The target is protein N-terminal glutamine amidohydrolase from Myxococcia.

Target sequence: MDHHGPQMRVPASGRHRYQPCYCEENVWWLCQHQSFADLERWVVFISNPARQCILLEQRASPASRAVIWDYHVILLACGEAQLEVWDLDTQLGVPVPLVSYLAQTFPPLPPGGAAFMPLFRVVPVGDFLTTFATDRSHMLAPDGSWLAPPPPWTAPAADGQEANLMRFVDMGDDVAGDVVDLAGLLRRFAGAEAVGRRR

Starting nanobody binder, numbered sequentially along the chain: QVQLVESGGGLVQAGGSLRLSCAASGRTDNILMMGWFRQAPGKEREFVAVVSMRNGYTDYAHSVKGRFTISRDNAKNTVYLQMNSLKPEDTAVYYCAVFQLEDLDDLYEYWGQGTQVTVSS

Predicted complex (target, then binder):
Amino acid sequence: MDHHGPQMRVPASGRHRYQPCYCEENVWWLCQHQSFADLERWVVFISNPARQCILLEQRASPASRAVIWDYHVILLACGEAQLEVWDLDTQLGVPVPLVSYLAQTFPPLPPGGAAFMPLFRVVPVGDFLTTFATDRSHMLAPDGSWLAPPPPWTAPAADGQEANLMRFVDMGDDVAGDVVDLAGLLRRFAGAEAVGRRR
Amino acid sequence: QVQLVESGGGLVQAGGSLRLSCAASGRTDNILMMGWFRQAPGKEREFVAVVSMRNGYTDYAHSVKGRFTISRDNAKNTVYLQMNSLKPEDTAVYYCAVFQLEDLDDLYEYWGQGTQVTVSS
């Protein structure tokens, strides 16, 4: 029996697909849910050259310890009053306002800690759905066993597209979208009200 | 909570080589990265090299890339900096740093006492 994570609050019109450790596939289905149909939205890949991103408030570490992800994937969508984040692995609930999500998820870094700085690949949903494909090969150990149980559904792939998940994770690749740091993400999406907070 | 002991500094002629060593002791669980920084007289401390103790990722300052090599020994919680083709501009106090995740609220940064490297022309 596949184990699903804690019950997530679903969009108003129904349940969504979820498999632990397959965040890109969860978001592939989430971003297509009918409750988002009229909303501008982006799929956001989170990683860095070190493949060591520190995230707080993640279900994978419920005992208040940070989780170190090699990458993570979330949905950013225009709500009625503000931009909202759908991180299906956060303990914060869903959705979370963008500024609040960033402040609670990404710890302050010491001056020497630049290698831990998260980078964000921001991909418009239309571009994501027409260019992304996974074959789950990154989840296979050298002996052929799964690092985590795979989802019960077929691996998502845009029509005719070869697997390219790791190009989306590589923040130096030009596969799709724009890559920004945390300040850049705030400048792009947090609106005028957030401009002075960086000082 | 973490103590760092650097060694290997000294005086060397331009073009020469030195190998720095930094051993971490104390609470060494959850060390994520170890690295080297340097500070010349009258200048701010600057990044030199870092290595991930988890996955071996390395990064270098542009000014040392190709001349310096950082390496690790996880069993001893030790990192090494092999410095080749040394220039007078490399003269500085070299500091070892450790980046460790403790108590989930903070990423801690620990520093050694520093070791002097002097490169004569």

All structures and effects on binding described here come from computational prediction, not from laboratory measurement.

## Design 1: Leu32 to Asn

In the binder's CDR1, Leu32 rests against target Ile54. Is there any binding benefit from changing Leu32 to Asn?

Prediction: None. It is a liability, and the starting design remains the parent, the best so far on which each substitution is made. The variant has no reliable modelled position on the target. A polar amide is probably a poor partner for the hydrocarbon side chain of Ile54.

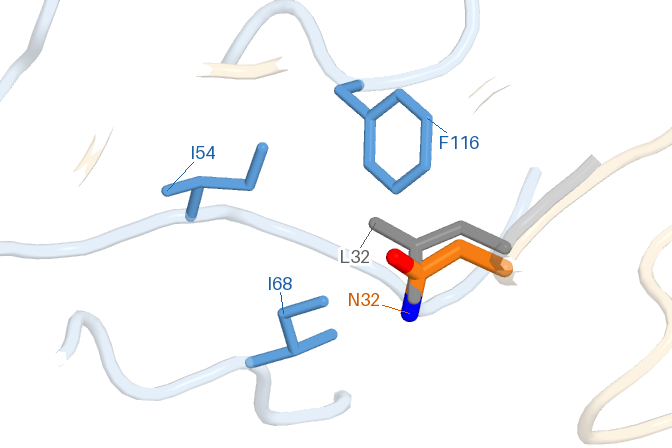
Binder Leu32 to Asn, with the old side chain in gray, the new one in orange, and target Ile54, Ile68 and Phe116 in blue. The close-ups each come from a single predicted structure, whose polar contacts are dashed; the discussion ignores those that don't recur across predictions.

## Design 2: Asp105 to Gly

Binder Asp105, in CDR3, makes no consistent contact with the target. If Asp105 to Gly were adopted, would it be worth keeping?

Prediction: Yes, modelled binding improves greatly, and this design becomes the parent. Gly105 only grazes target Leu56, Ala66 and Pro107, so added packing hardly explains the gain. Removing a charge near these nonpolar residues may help, as may glycine's freedom to adopt unusual backbone angles.

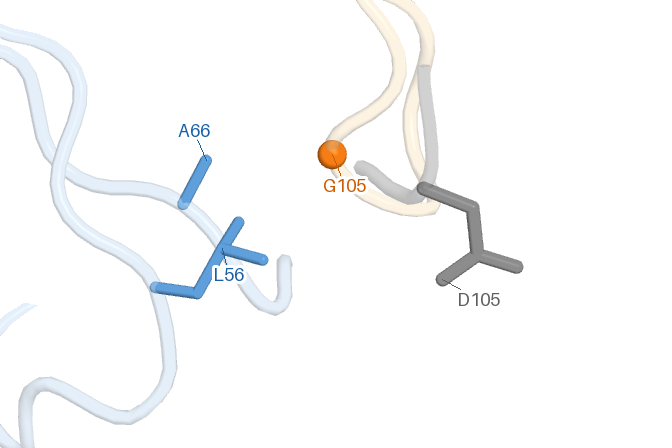
Binder Asp105 to Gly, beside target Leu56 and Ala66.

## Design 3: Met33 to Leu

Met33 in the binder's CDR1 lies against Ala115 and Phe116 on a target helix. Does the Met33 to Leu variant enhance binding?

Prediction: No, it sharply reduces predicted binding, so Met33 stays. Leucine still meets Phe116 but loses Ala115. Although both side chains are hydrophobic, the longer, unbranched methionine probably follows the helix surface in a way that leucine cannot.

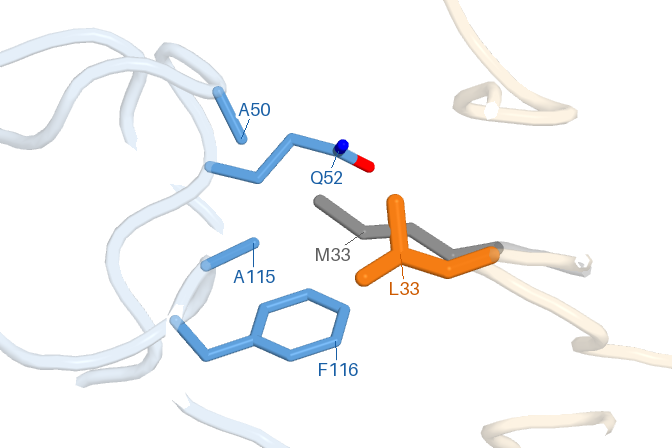
Binder Met33 to Leu, among target Ala50, Gln52, Ala115 and Phe116.

## Design 4: Tyr108 to Val

The binder's Tyr108, in CDR3, has no regular partner on the target. Would the Tyr108 to Val variant be preferred over the parent?

Prediction: No, the two are expected to bind about equally, and the parent is retained. Valine also stays clear of the target, which likely explains why losing a large aromatic ring matters so little.

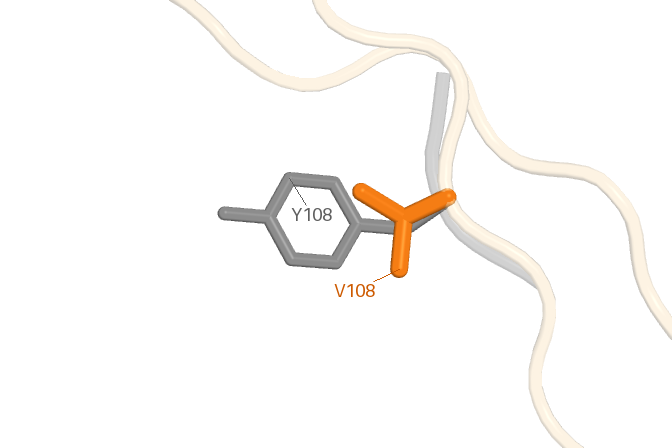
Binder Tyr108 to Val, with no target residue near enough to be drawn.

## Design 5: Glu109 to Ile

Binder Glu109, in CDR3, touches target Pro110 and hydrogen bonds to the backbone of target Gly112. Does Glu109 to Ile bring any binding benefit?

Prediction: No real benefit and no harm, so the parent stands. Isoleucine lies against both Pro110 and Gly112, but its side chain cannot form the hydrogen bond. The added nonpolar contact may roughly repay that loss.

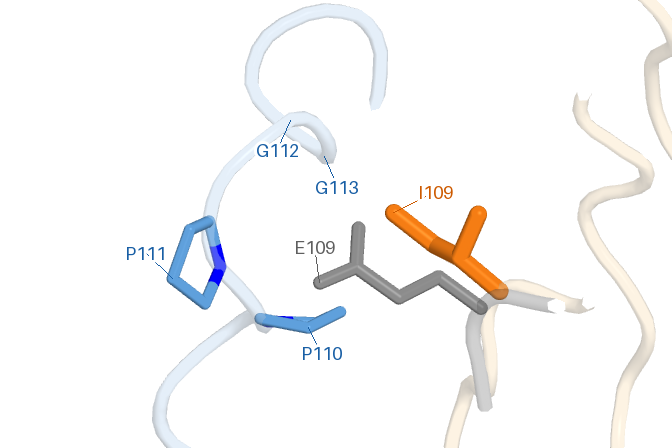
Binder Glu109 to Ile, next to target Pro110, Pro111, Gly112 and Gly113.

## Design 6: Glu109 to Tyr

The parent still has Glu109 against target Pro110, with its hydrogen bond to the Gly112 backbone. Would Glu109 to Tyr be worth keeping?

Prediction: No, computed binding declines steeply, and the substitution is dropped. Tyrosine keeps Pro110 but not the hydrogen bond. Binder Leu32, Met33 and Phe99 lose target Phe116, Ala115 and Gly112, respectively, while binder Asn55, Tyr57 and Leu107 pick up target Gln52, Ala115 and Pro107. Such scattered changes suggest that the ring is too bulky to fit beside this loop without disturbing the wider interface.

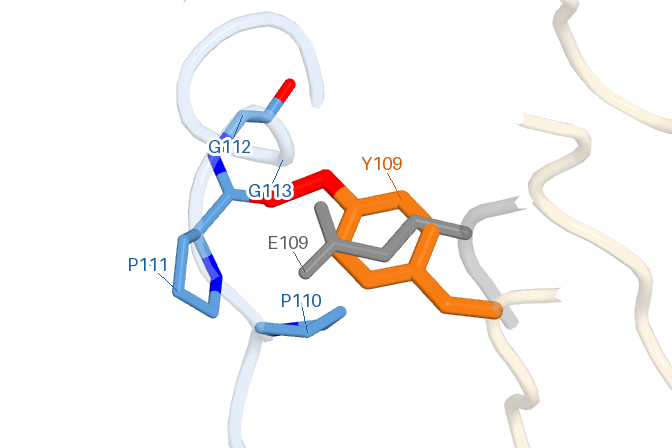
Binder Glu109 to Tyr, alongside the target stretch from Pro110 to Gly113.

## Design 7: Leu101 to Val

In the binder's CDR3, Leu101 nestles against target Ile54, Ala66 and Ile68. Does Leu101 to Val strengthen binding?

Prediction: No, modelled binding is much weaker, and Leu101 is kept. Valine only brushes Ile54 and Ala66 and misses Ile68, while binder Glu109 loses its hydrogen bond to target Gly112. One carbon shorter, valine apparently lacks the reach to cover this hydrophobic patch.

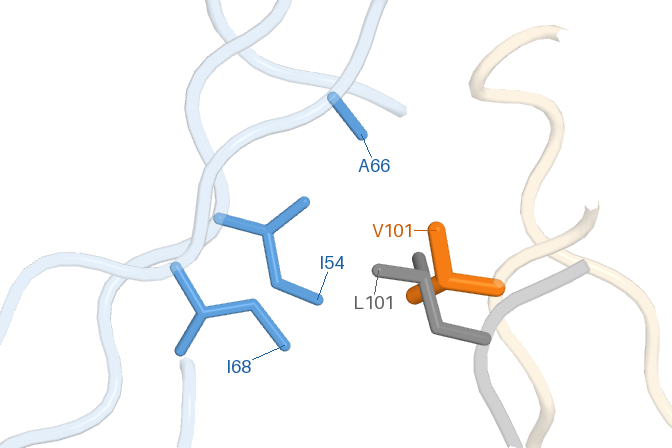
Binder Leu101 to Val, facing target Ile54, Ala66 and Ile68.

## Design 8: Tyr57 to Met

Binder Tyr57, in CDR2, leans on Pro49 and Ala50 in a target loop. Would the Tyr57 to Met variant engage the target better than the parent?

Prediction: No, the parent is expected to bind far better and stays. No dependable bound arrangement emerges for the variant. Aromatic rings often stack well against proline, and a flexible methionine may be unable to replace that flat surface.

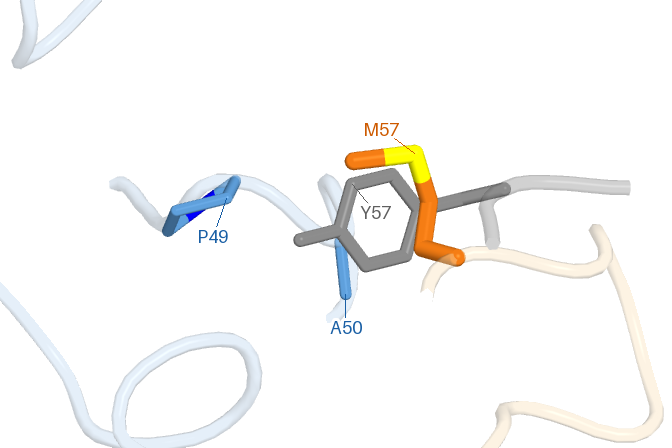
Binder Tyr57 to Met, near target Pro49 and Ala50.

## Design 9: Leu107 to Pro

Leu107 in the binder's CDR3 bridges target Ile54, Pro110 and Phe116. Is anything gained for binding from Leu107 to Pro?

Prediction: Nothing. It is a major liability and is discarded. The proline trades those partners for target Leu109, and the binder shifts on the target. Target Ala115 passes from binder Met33 to Tyr57, while binder Phe99 and Leu101 lose target Phe116 and Ala66, respectively. Losing leucine's hydrophobic reach is a likely cause, perhaps compounded by proline's constrained backbone.

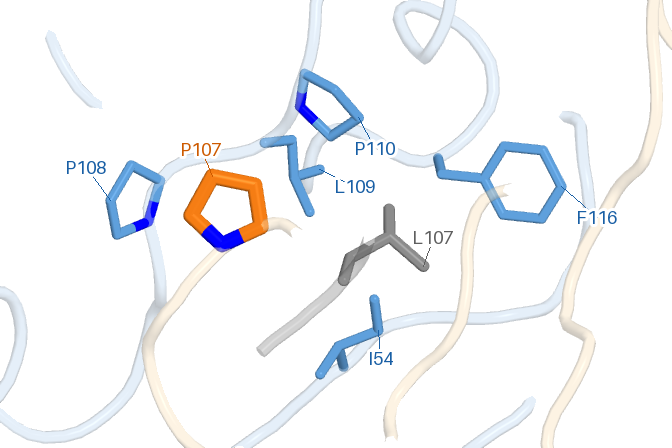
Binder Leu107 to Pro, with target Ile54, Pro108, Leu109, Pro110 and Phe116.

## Design 10: Gly105 to Glu

The parent's Gly105 makes only glancing contact with target Leu56, Ala66 and Pro107. If Gly105 to Glu were adopted, would it deserve to stay?

Prediction: No, predicted binding declines, and glycine is retained. Glutamate makes firmer contact with Leu56 but loses the other light touches. Both acidic residues fare worse than glycine here, suggesting a cost from negative charge, added bulk or reduced backbone freedom.

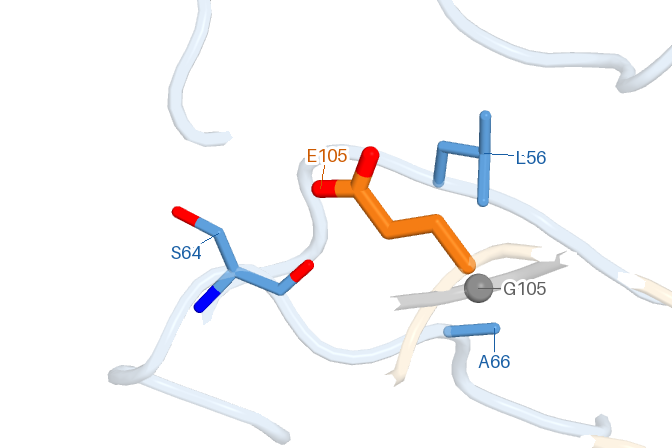
Binder Gly105 to Glu, beside target Leu56, Ser64 and Ala66.

## Design 11: Leu104 to Asp

Binder Leu104, in CDR3, just skims target Arg65. Does the Leu104 to Asp variant enhance binding?

Prediction: No, it reduces computed binding, so Leu104 stays. Despite its opposite charge, aspartate also makes only faint contact with Arg65, although binder Asp103 gains a hydrogen bond from backbone to backbone with that arginine. These contacts do not explain the decline.

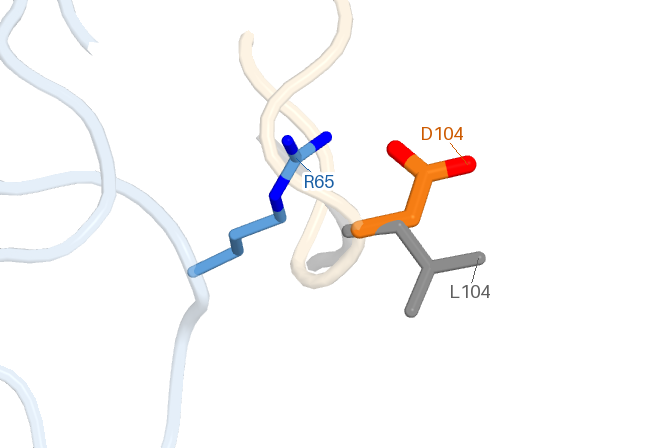
Binder Leu104 to Asp, near target Arg65.

## Design 12: Leu107 to His

The parent's Leu107 sits among the nonpolar target residues Ile54, Pro110 and Phe116. Would Leu107 to His be preferred for engaging the target?

Prediction: No, the parent binds far better in the model and is kept. The variant cannot be placed on the target with confidence. A polar imidazole ring probably suits this greasy site poorly, and together with the proline result this points to a need for leucine's shape and hydrophobicity.

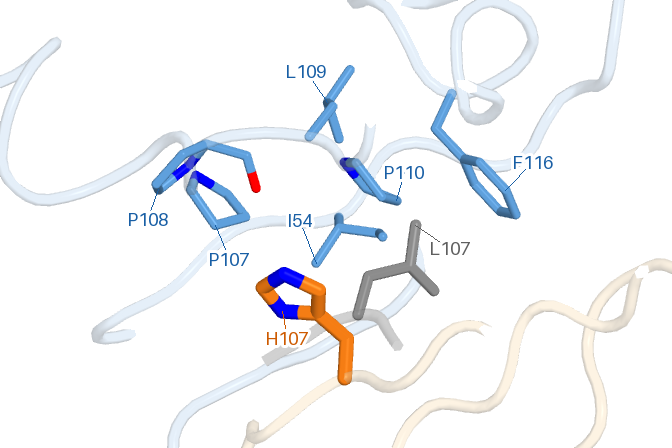
Binder Leu107 to His, overlaid on the parent's pose, with target residues including Ile54, Pro110 and Phe116.

## Design 13: Tyr57 to Val

Binder Tyr57 covers target Pro49 and Ala50. Is there any binding benefit from Tyr57 to Val?

Prediction: None. It carries a large predicted penalty and is set aside. How the variant would sit on the target is uncertain. Valine is hydrophobic, but it is probably too short to span the surface that the ring covers.

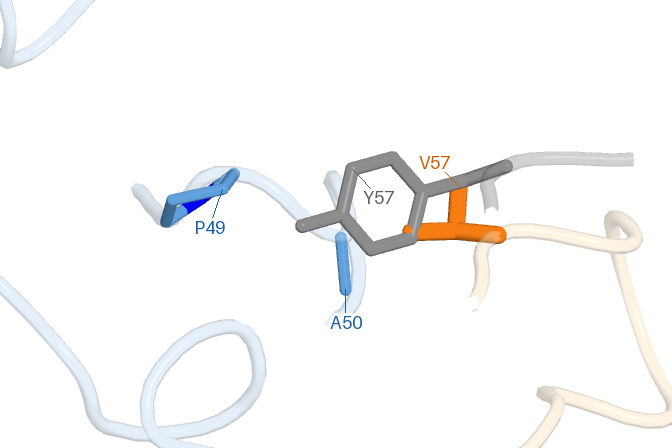
Binder Tyr57 to Val, opposite target Pro49 and Ala50.

## Design 14: Ser52 to Ala

In the binder's CDR2, Ser52 forms a hydrogen bond with target Gln52. Would Ser52 to Ala be worth adopting?

Prediction: No, modelled binding falls sharply, and serine remains. Alanine loses the bond and touches target Phe116 instead. Binder Asn55 now hydrogen bonds to Gln52, and binder Phe37 and Asp59 reach target Pro111 and Ala115. However, binder Met33, Arg54 and Phe99 part from target Ala115, Gln52 and Gly112, respectively. The serine hydroxyl seems to help hold the interface in register.

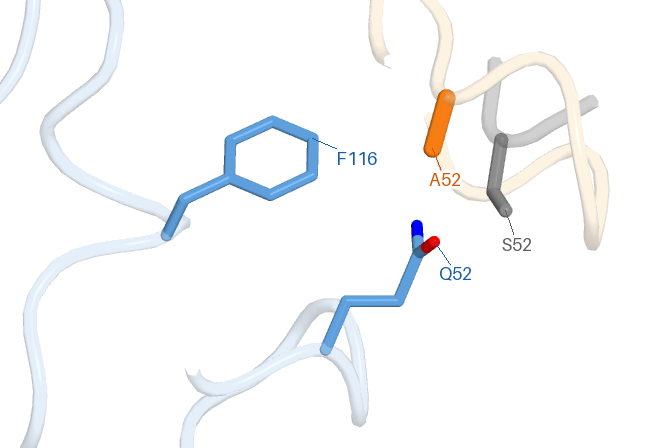
Binder Ser52 to Ala, with target Gln52 and Phe116.

## Design 15: Ser52 to Asn

The parent's Ser52 is hydrogen bonded to target Gln52. Does Ser52 to Asn, which puts an amide in place of the hydroxyl, enhance binding?

Prediction: No, it greatly reduces expected binding and is not carried forward. The model finds no trustworthy placement for this variant. Asparagine can form hydrogen bonds, but its greater size and different geometry may keep it from reproducing serine's.

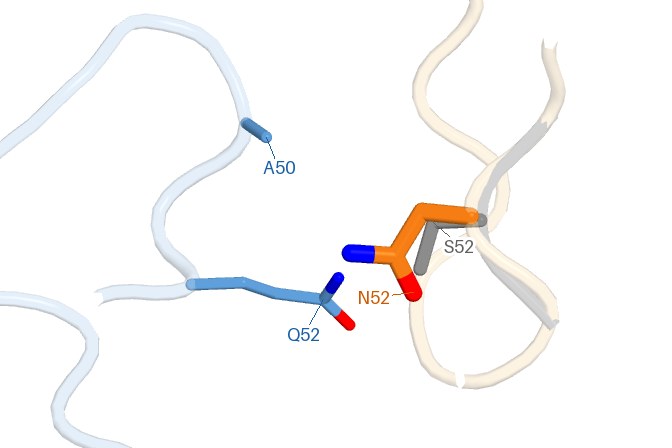
Binder Ser52 to Asn, superimposed on the parent's pose beside target Ala50 and Gln52.

## Design 16: Glu109 to Ser

Binder Glu109 contacts target Pro110 and hydrogen bonds to the backbone of target Gly112. Would the Glu109 to Ser variant be preferred over the parent?

Prediction: Yes, it is predicted to bind far better and becomes the parent, with Gly105 carried along. Serine keeps the Pro110 contact and bonds instead to the backbone of target Pro111, while Trp111 in the binder's framework gains contact with target Gly112. A small polar residue may let this loop settle closer, which would fit the neutral result with isoleucine and the loss with bulky tyrosine.

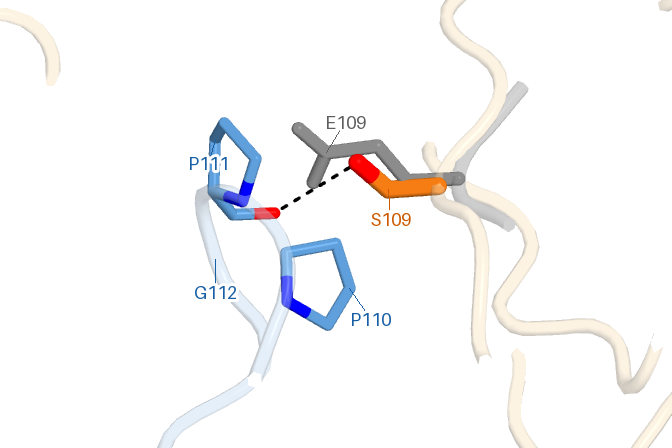
Binder Glu109 to Ser, next to target Pro110, Pro111 and Gly112.

## Design 17: Tyr57 to Arg

In the new parent, Tyr57 still rests on target Pro49 and Ala50. Does Tyr57 to Arg offer any binding benefit?

Prediction: None. It is a severe liability, and tyrosine is kept. The modelled complex is too uncertain to assign contacts. A long, charged side chain is likely a poor match for these small nonpolar residues.

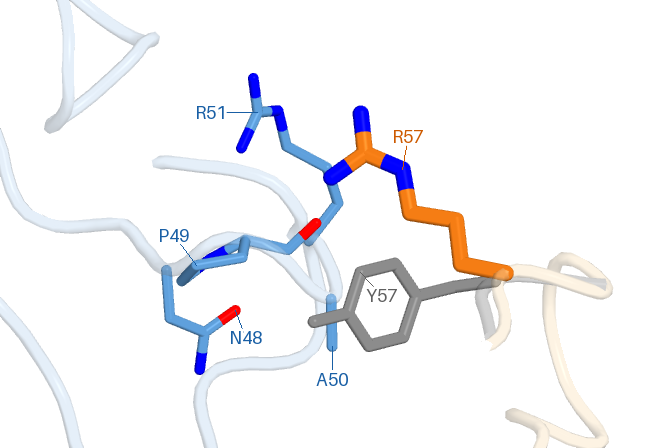
Binder Tyr57 to Arg, placed on the parent's pose near target Asn48, Pro49, Ala50 and Arg51.

## Design 18: Tyr57 to Asn

Target Pro49 and Ala50 are the partners of binder Tyr57. If Tyr57 to Asn were adopted, would it be worth keeping?

Prediction: No, computed binding drops steeply, and the parent is unchanged. Asparagine holds only Ala50. Binder Met33, Asp59 and Phe99 gain target Ala50, Pro49 and Pro110, respectively, but binder Leu101 leaves target Ala66, and binder Ser109 loses its hydrogen bond to target Pro111. As with the other replacements here, the missing aromatic ring is the likeliest cause.

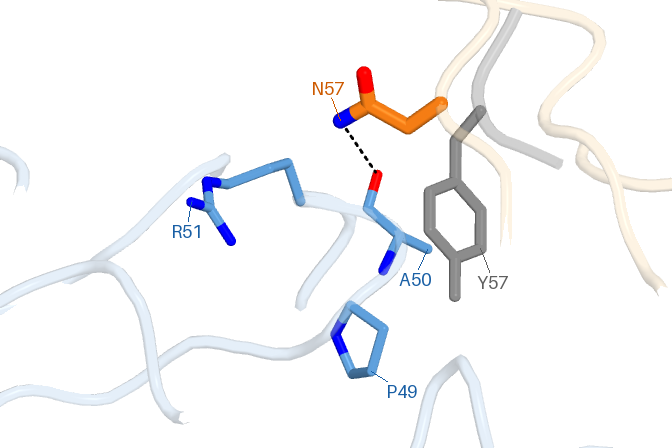
Binder Tyr57 to Asn, beside target Pro49, Ala50 and Arg51.

## What does this target want from a binder?

The best overall is design 16, which combines Asp105 to Gly with Glu109 to Ser. It is predicted to bind far better than the starting nanobody, and its interface is modelled with confidence.

Final binder sequence: QVQLVESGGGLVQAGGSLRLSCAASGRTDNILMMGWFRQAPGKEREFVAVVSMRNGYTDYAHSVKGRFTISRDNAKNTVYLQMNSLKPEDTAVYYCAVFQLEDLGDLYSYWGQGTQVTVSS

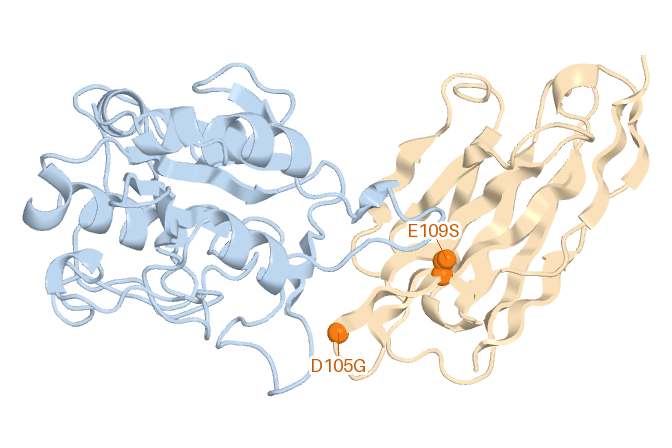
The whole final complex, with the target in pale blue, the binder in pale orange and the substitutions at binder positions 105 and 109 as orange spheres.

The predictions favor well-fitted hydrophobic side chains over the target's strand residues Ile54 and Ile68 and its helical Ala115 and Phe116. Binder Leu32, Met33, Phe99, Leu101 and Leu107 supply them. In CDR2, they favor an aromatic Tyr57 against target Pro49 and Ala50, and the small hydroxyl of Ser52 bonded to target Gln52. Binder Arg54 and Asn55 add contacts nearby, though neither is varied.

Small residues are favored at two CDR3 positions. In the final model, Gly105 makes a backbone hydrogen bond with the backbone of target Ser64, and Ser109 bonds to that of target Pro111, next to where the binder's framework Phe37 and Trp111 meet target Gly112.

The predictions argue against polar replacements at binder positions 32 and 107, proline at 107, acidic residues at 104 and 105, a bulky ring at 109, and removal of the ring at 57. Even the conservative substitutions Met33 to Leu, Ser52 to Ala and Leu101 to Val are computed to be very costly, so precise shape and hydrogen bonding appear to matter as much as broad chemical class.